# Fitting a nanobody to a BrnT family toxin

A tryptophan sits in a helical stretch of this bacterial BrnT family toxin, in a site that also spans several strands and an acidic loop. Here a nanobody is varied against that surface. All structures and outcomes are computational predictions, with no experiments behind them.

Target: MYNKLRIVFDPEKDKQNQIKHQGVSLIEAVDFDWCEAVYIKDKRRDYGEHRVIAFGILNNRLFVVVFVDRENERRVISLRKANFREVKRYAQT

Starting nanobody: QVQLQESGGGLVQPGGSLRLSCAASGSSSRFSGMGWYRQPPGKQREWVATIYSQGYINYADSVKGRFAISRDNAKNTVYLQMNDLKPEDTAVYYCNARRGLRQSWGQGTQVTVSS

Structure prediction before any mutation:
Amino acid sequence: MYNKLRIVFDPEKDKQNQIKHQGVSLIEAVDFDWCEAVYIKDKRRDYGEHRVIAFGILNNRLFVVVFVDRENERRVISLRKANFREVKRYAQT
Amino acid sequence: QVQLQESGGGLVQPGGSLRLSCAASGSSSRFSGMGWYRQPPGKQREWVATIYSQGYINYADSVKGRFAISRDNAKNTVYLQMNDLKPEDTAVYYCNARRGLRQSWGQGTQVTVSS
Repeated sequence: MYNKLRIVFDPEKDKQNQIKHQGVSLIEAVDFDWCEAVYIKDKRRDYGEHRVIAFGILNNRLFVVVFVDRENERRVISLRKANFREVKRYAQT
Repeated sequence: QVQLQESGGGLVQPGGSLRLSCAASGSSSRFSGMGWYRQPPGKQREWVATIYSQGYINYADSVKGRFAISRDNAKNTVYLQMNDLKPEDTAVYYCNARRGLRQSWGQGTQVTVSS
């Protein structure tokens, strides 16, 4: 029985994420607050897989993570700071 | 420490139904997700369904339309209703609870679909 999900990601996706999102590396998802995050379906496109969006705290700021779960792995696809509207909607008061 | 207690497995004929239950106990009720995995004979464990803390539900393609996951938050219990069972659904079914990146697993319950 496994006790911990491994955070994994595609190195090419990590390079793209850093270019698109001001140097944010997907490895930082290891420190993302998965326990207290809000999880919703990624409805933006039909990806042919069950992508999930999580809104949660990283380094005292709201971040947005897109991921797909496998048996013992959480594959992180993107990681970025939440925008103003997302902070208003998903941050606790 | 979280403990998971599974029930509801058994022998059923093709086309039949079973309902699995998994009760979580421990000092924390803050799970990011609860769900089910299964391990068919001679195969690797595979994901079946997950219900996330805000009610979002996801299913493996092989069980969509036949299986339904639900949760009773007051009891920290997740259910898996399995309908139209097929021989390929034969497996040990494991309850899984997630808190952060930590996972808790049940002992497993055998489901056998055979004539």

Numbering is sequential along each chain and follows no antibody scheme. Toxin residues are marked "target"; all others are the nanobody's. Each variant is built from the incumbent, the best design so far, and its swaps carry forward only if it ranks higher.

## Gln54 to Asn, Asn58 to Val, Arg98 to Lys

In CDR2, Gln54 touches target Val38 and Asn58 hydrogen-bonds to the backbone of target His50. In CDR3, Arg98 pairs with target Asp69 but lies near target Arg74.

The predicted gain is large, making this the incumbent. Asn54 bonds to the backbone of target Tyr39, Val58 rests on target His50, and Lys98 touches target Leu5 without either charged encounter. The new bond and reduced repulsion may both help.

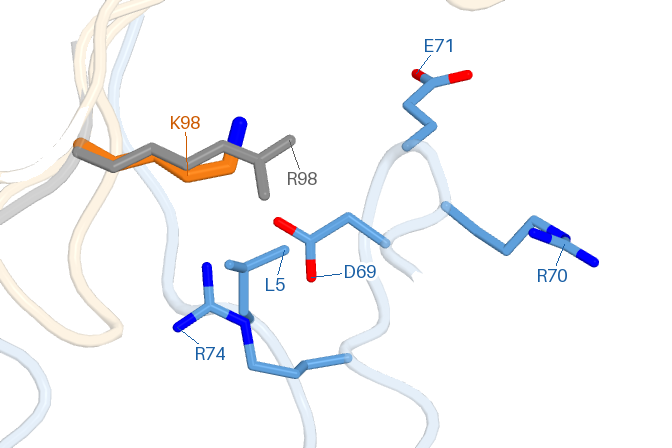
Arg98 to Lys near target Leu5, Asp69 and Arg74, with the old side chain gray, the new orange and the target blue. Only one of the repeated predictions is pictured each time, with dashes for its possible hydrogen bonds; the description keeps to bonds found in a majority of the models.

## Tyr56 to Asp, Gly100 to Arg, Leu101 to Arg

CDR2's Tyr56 covers target Tyr39, Ile40, Lys41 and Val52. In CDR3, Gly100 grazes target Trp34, while Leu101 nestles against target Leu5, Ile7 and Trp34.

The variant ranks far lower and cannot be placed reliably. Three new charges probably suit these largely nonpolar patches poorly.

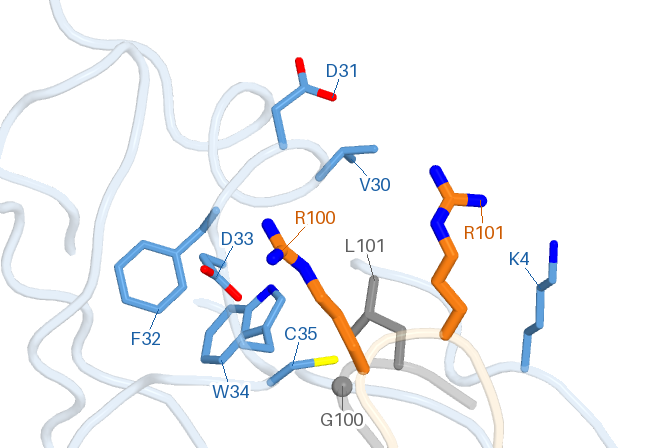
Gly100 and Leu101 to Arg, overlaid on the earlier pose near target Trp34 and Cys35.

## Val58 to Asn, Gln103 to Asn

Val58 touches target His50; CDR3's Gln103 hydrogen-bonds to target Asn3 and Glu71.

This ranks better and becomes the incumbent. The restored Asn58 makes little contact, while Asn103 keeps the backbone bonds and trades another bond with target Asn3 for one with target Asn72. The shorter amide may fit that loop better.

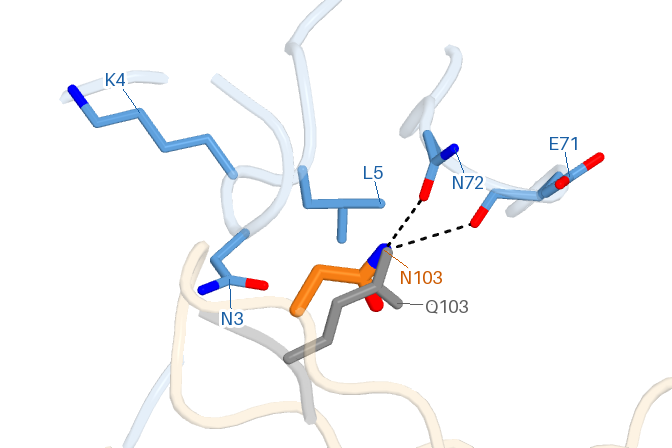
Gln103 to Asn beside target Asn3, Glu71 and Asn72.

## Phe31 to Ile, Gly100 to Ser

CDR1's Phe31 has no lasting target contact, and Gly100 brushes target Trp34 and Cys35.

A large predicted loss follows. Neither replacement adds contact, and Leu101 stops packing against target Leu5. Altered loop shape could be responsible.

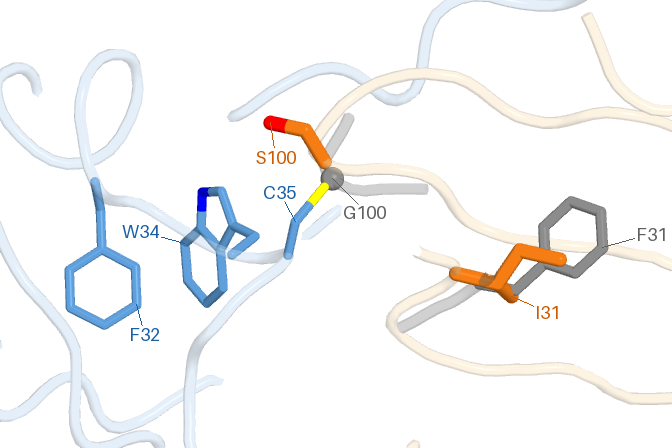
Phe31 to Ile and Gly100 to Ser, with target Trp34 and Cys35.

## Ser32 to Glu, Asn103 to Met

CDR1's Ser32 meets target Cys35 and Tyr39; Asn103 bonds to target Glu71 and Asn72.

The calculation disfavors the pair. Glu32 reaches target Trp34 and Lys98 pairs with target Asp69, but Met103 loses both hydrogen bonds to the loop, perhaps outweighing those additions.

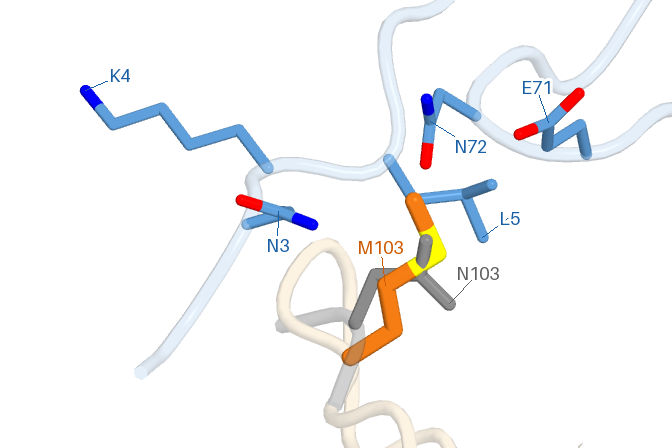
Asn103 to Met beside target Asn3, Glu71 and Asn72.

## Lys98 to Asp, Arg99 to Leu

Lys98 leans on target Leu5, and Arg99 skims target Cys35.

The result ranks far worse. The nanobody shifts, Leu99 settles around target Asp69 and Arg74, and Leu101 loses its backbone bond to target Leu5. The acidic surroundings may repel Asp98.

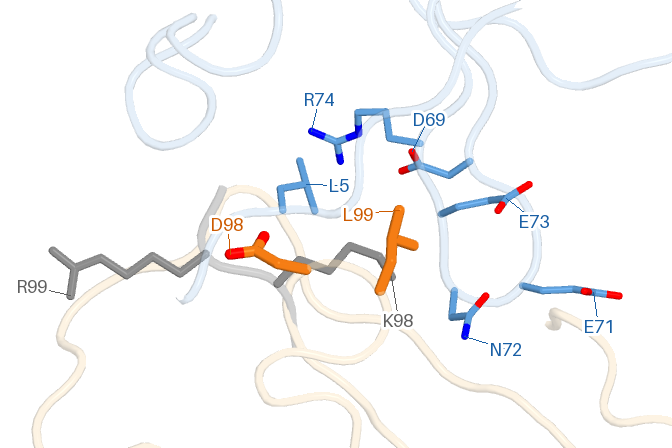
Lys98 to Asp and Arg99 to Leu near target Leu5 and Asp69, with the old binder overlaid on the new pose.

## Tyr52 to Asn, Asn58 to Gly

CDR2's Tyr52 lies against target Tyr39 and Val52; Asn58 just reaches target His50.

The predicted loss is large, with no dependable binding arrangement. Removing the ring likely costs important packing, though glycine could also loosen CDR2.

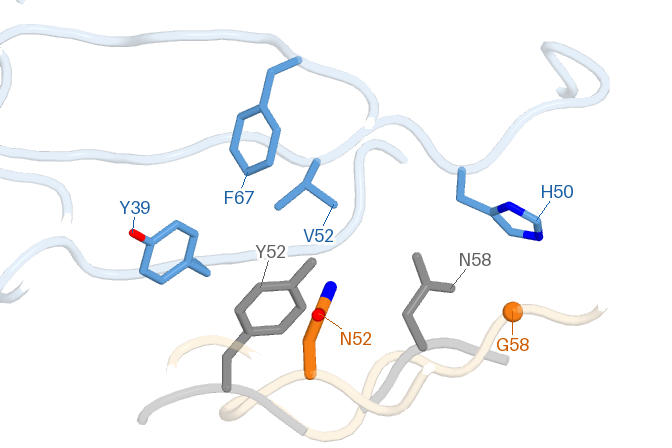
Tyr52 to Asn and Asn58 to Gly, with target Tyr39, His50 and Val52.

## Leu101 to Tyr, Arg102 to Asp

Leu101 contacts target Leu5, Ile7 and Trp34, while Arg102 grazes target Asn3.

This variant ranks higher and takes over as incumbent. Tyr101 gives up that packing, keeps its backbone bond to target Leu5 and bonds to the backbone of target Val30. Asp102 makes little contact. Elsewhere, Ser32 engages target Trp34 and Arg74, and Tyr52 meets target Phe67, so the benefit may be distributed.

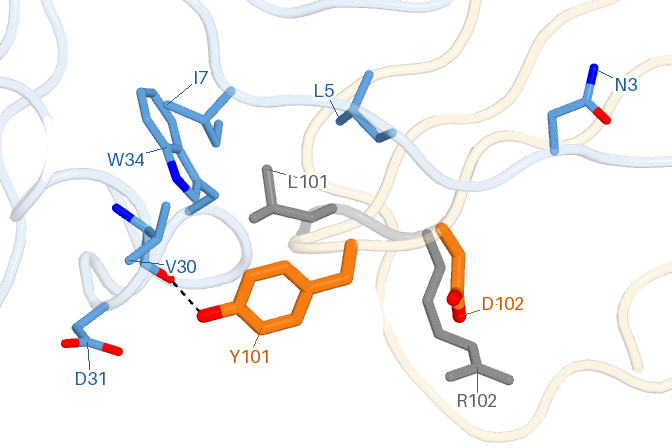
Leu101 to Tyr and Arg102 to Asp, with target Asn3, Leu5 and Val30.

## Tyr56 to Met, Arg99 to Leu, Asp102 to Phe

Tyr56 covers the patch around target Ile40, Arg99 now rests on target Cys35, and Asp102 brushes target Asn3 and Leu5.

The trio is strongly disfavored. Met56 retains the ring's partners, Leu99 withdraws from target Cys35, and Phe102 finds target Tyr2. These modest changes do not explain so large a loss.

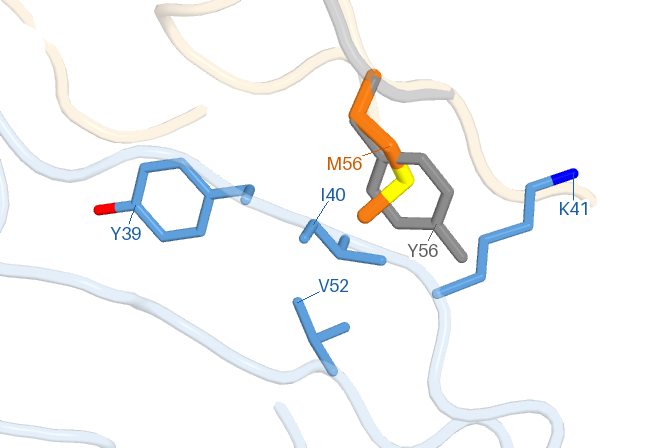
Tyr56 to Met against target Tyr39, Ile40, Lys41 and Val52.

## Arg30 to Lys, Phe31 to Arg

CDR1's Arg30 forms a salt bridge with target Glu36; Phe31 skims target Cys35.

The variant ranks much lower. Lys30 preserves the bridge and Arg31 finds no steady partner, so the contacts offer little explanation. Phe31 might support the loop internally.

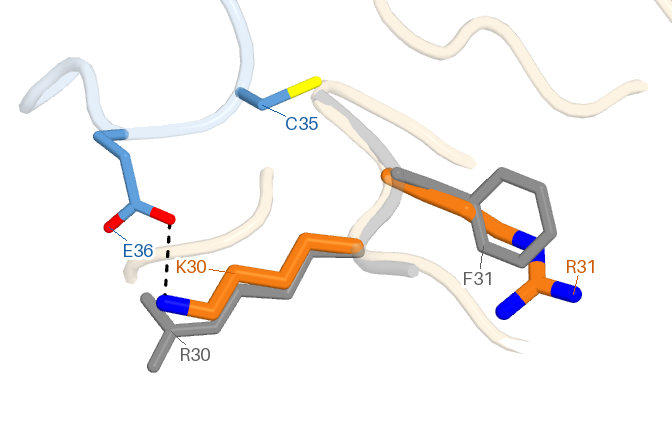
Arg30 to Lys and Phe31 to Arg, with target Cys35 and Glu36.

## Tyr56 to His, Arg99 to Ala

Tyr56 spans target Tyr39 through Lys41, and Arg99 touches target Cys35.

The calculation strongly disfavors this pair and finds no convincing placement. Shrinking both side chains may remove too much packing.

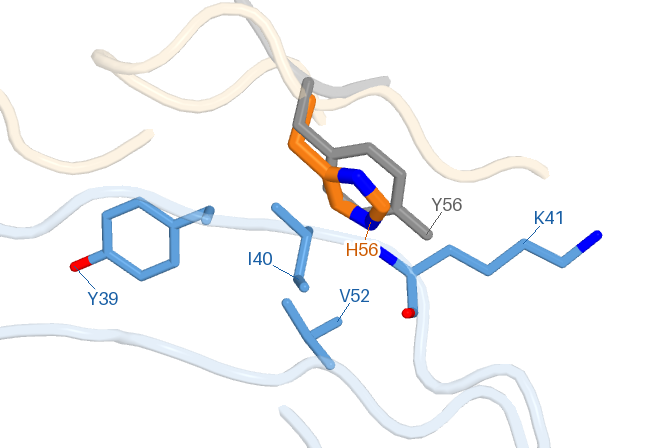
Tyr56 to His, overlaid on the earlier pose by target Tyr39, Ile40 and Lys41.

## Asn58 to Val, Asp102 to Arg

Asn58 lightly contacts target His50, as Asp102 does target Asn3 and Leu5.

The combination ranks worse. Val58 sits closer against target His50 and Arg102 remains peripheral, leaving the cause unclear.

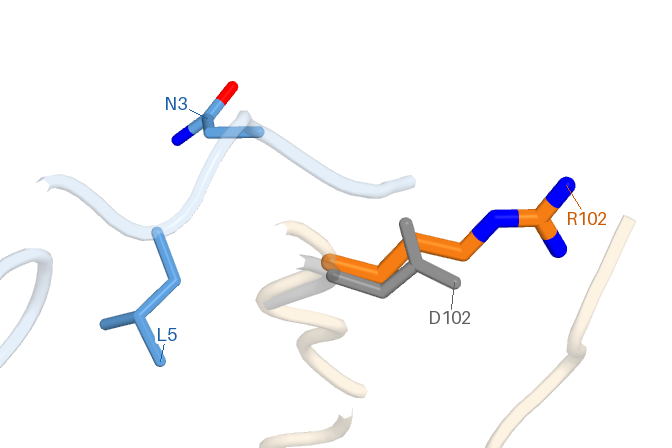
Asp102 to Arg near target Asn3 and Leu5.

## Ser29 to Phe, Asn58 to Val, Asp102 to Arg

The same two swaps are joined by one at CDR1's Ser29, which has no steady target partner.

Here the predicted loss is large. Val58 again meets target His50 and Arg102 now touches target Tyr2, while Phe29 stays unengaged. The extra penalty points to Phe29 in this background, possibly through loop shape.

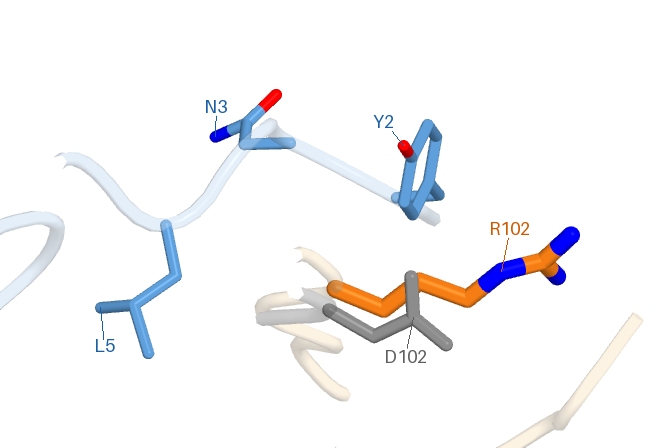
Asp102 to Arg near target Tyr2, Asn3 and Leu5.

## Ser53 to Trp, Asp102 to Leu, Asn103 to Tyr

CDR2's Ser53 grazes target Ala37, Asp102 skims target Asn3, and Asn103 bonds to target Glu71 and Asn72.

This ranks far worse. Trp53 bonds to target Ala37, Leu102 meets target Tyr2 and Tyr103 reaches target Lys4. However, positions 32, 37 and 103 lose bonds to target Arg74, Arg70 and Glu71, respectively. Added bulk may disturb the polar fit.

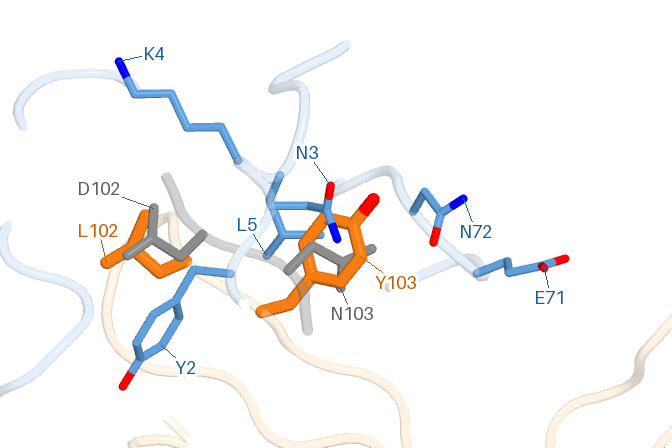
Asp102 to Leu and Asn103 to Tyr, with target Tyr2, Lys4 and Asn72.

## Asn54 to Thr, Asn103 to Thr

Asn54 contacts target Val38 and Tyr39; Asn103 links target Asn3 to target Glu71 and Asn72.

The threonines bring a large predicted loss. Thr54 keeps its bond to target Tyr39 but loses packing there, and Thr103 drops both loop bonds. Threonine may lack the reach.

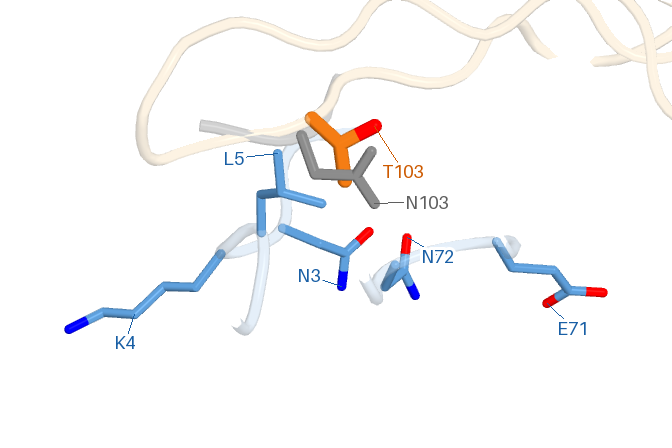
Asn103 to Thr beside target Asn3, Glu71 and Asn72.

## Arg99 to Glu, Tyr101 to Val

Arg99 rests on target Cys35, and Tyr101 bonds to target Leu5 and Val30.

The variant ranks lower. Glu99 hardly reaches target Cys35, and Val101 retains only the backbone bond to target Leu5. Either missing contact could matter.

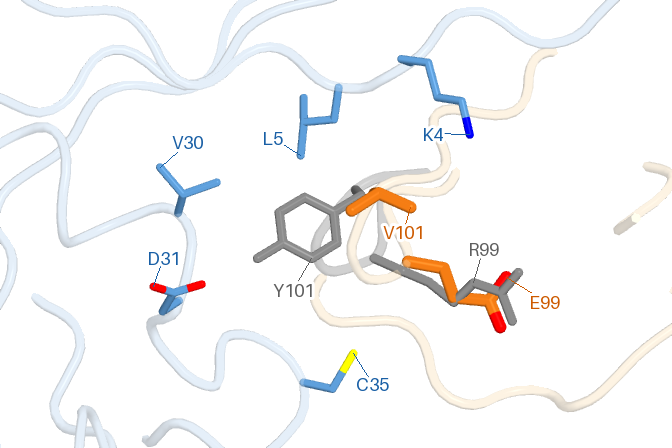
Arg99 to Glu and Tyr101 to Val, with target Leu5, Val30 and Cys35.

## Tyr59 to Ile, Asn103 to Asp, Ser104 to Glu

Tyr59 brushes target His50, Ser104 skims target Met1 and Tyr2, and Asn103 holds target Glu71 and Asn72.

These swaps are disfavored. Ile59's backbone bonds to target His50 and Glu104 stays marginal, but Asp103 loses both loop bonds, plausibly because its side chain cannot donate hydrogen bonds.

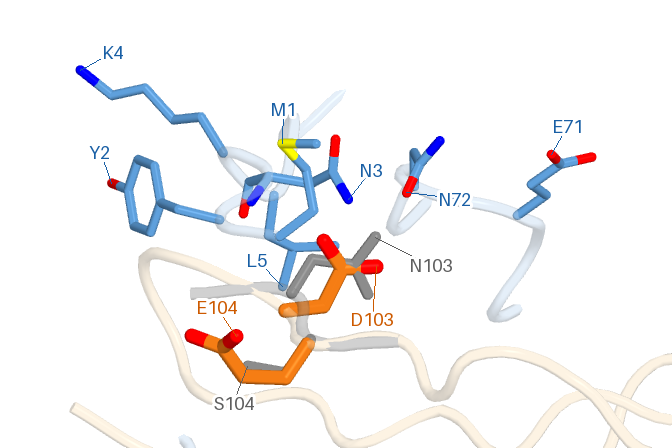
Asn103 to Asp and Ser104 to Glu, with target Met1, Glu71 and Asn72.

## Ser53 to Arg, Asn96 to Leu

Ser53 sits loosely by target Ala37 and Tyr39, and CDR3's Asn96 by target Glu71.

The pair ranks much worse, without a trustworthy placement. Such faint contacts explain little, though crowding at position 53 is possible.

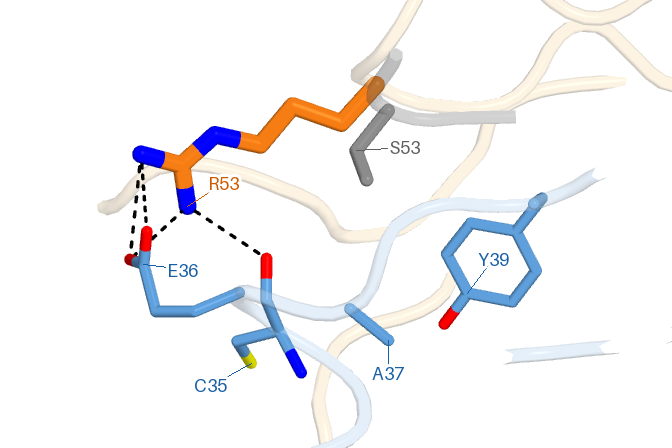
Ser53 to Arg near target Glu36, Ala37 and Tyr39.

## Tyr56 to His, Gly100 to Ser

Tyr56 lies across target Tyr39 through Lys41, while Gly100 grazes target Leu5, Trp34 and Cys35.

The predicted loss is large, and the nanobody docks differently. His56 moves to target Ser25 and Glu28, and Ser100 to target Arg6 and Ile7. One or both original residues probably help set the orientation.

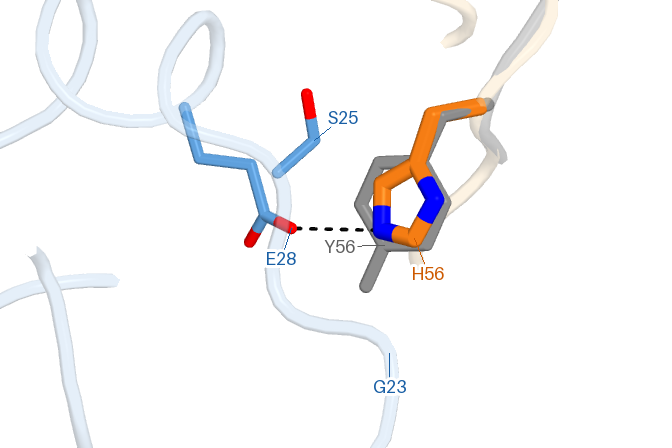
Tyr56 to His near target Ser25 and Glu28, with the old binder overlaid on the new pose.

## What the predictions favor

The best design is the variant that introduces Tyr101 and Asp102, retaining Asn54, Lys98 and Asn103. It ranks far higher than the start, with a confidently modelled interface.

Final nanobody: QVQLQESGGGLVQPGGSLRLSCAASGSSSRFSGMGWYRQPPGKQREWVATIYSNGYINYADSVKGRFAISRDNAKNTVYLQMNDLKPEDTAVYYCNAKRGYDNSWGQGTQVTVSS

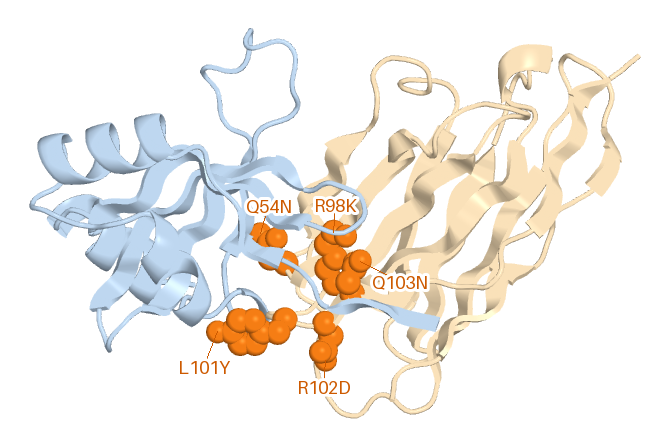
The final complex, with the target pale blue, the binder pale orange and side chains changed from the start as orange spheres.

The predictions favor a CDR3 whose backbone pairs, at positions 101, 103 and 105, with target Leu5, Asn3 and Met1. Its side chains add hydrogen-bond donors of suitable length: Tyr101 for target Val30, Lys98 for the backbone of target Arg70 and Glu71, and Asn103 for target Glu71 and Asn72.

In CDR2, they favor tyrosine rings at 52 and 56 over target Tyr39 and Val52, with a short amide at 54. Positive charges at Arg30 and framework Arg45 complement target Glu36 and Glu71, respectively.

Because the swaps come in groups, individual blame is uncertain. Still, the calculations argue against replacing Phe31, Gly100, Asn103 or those two tyrosines, adding bulk at 29 or 53, or placing an acid at 98. Extra contact is not favored when established hydrogen bonds to the target's acidic loop are lost along the way.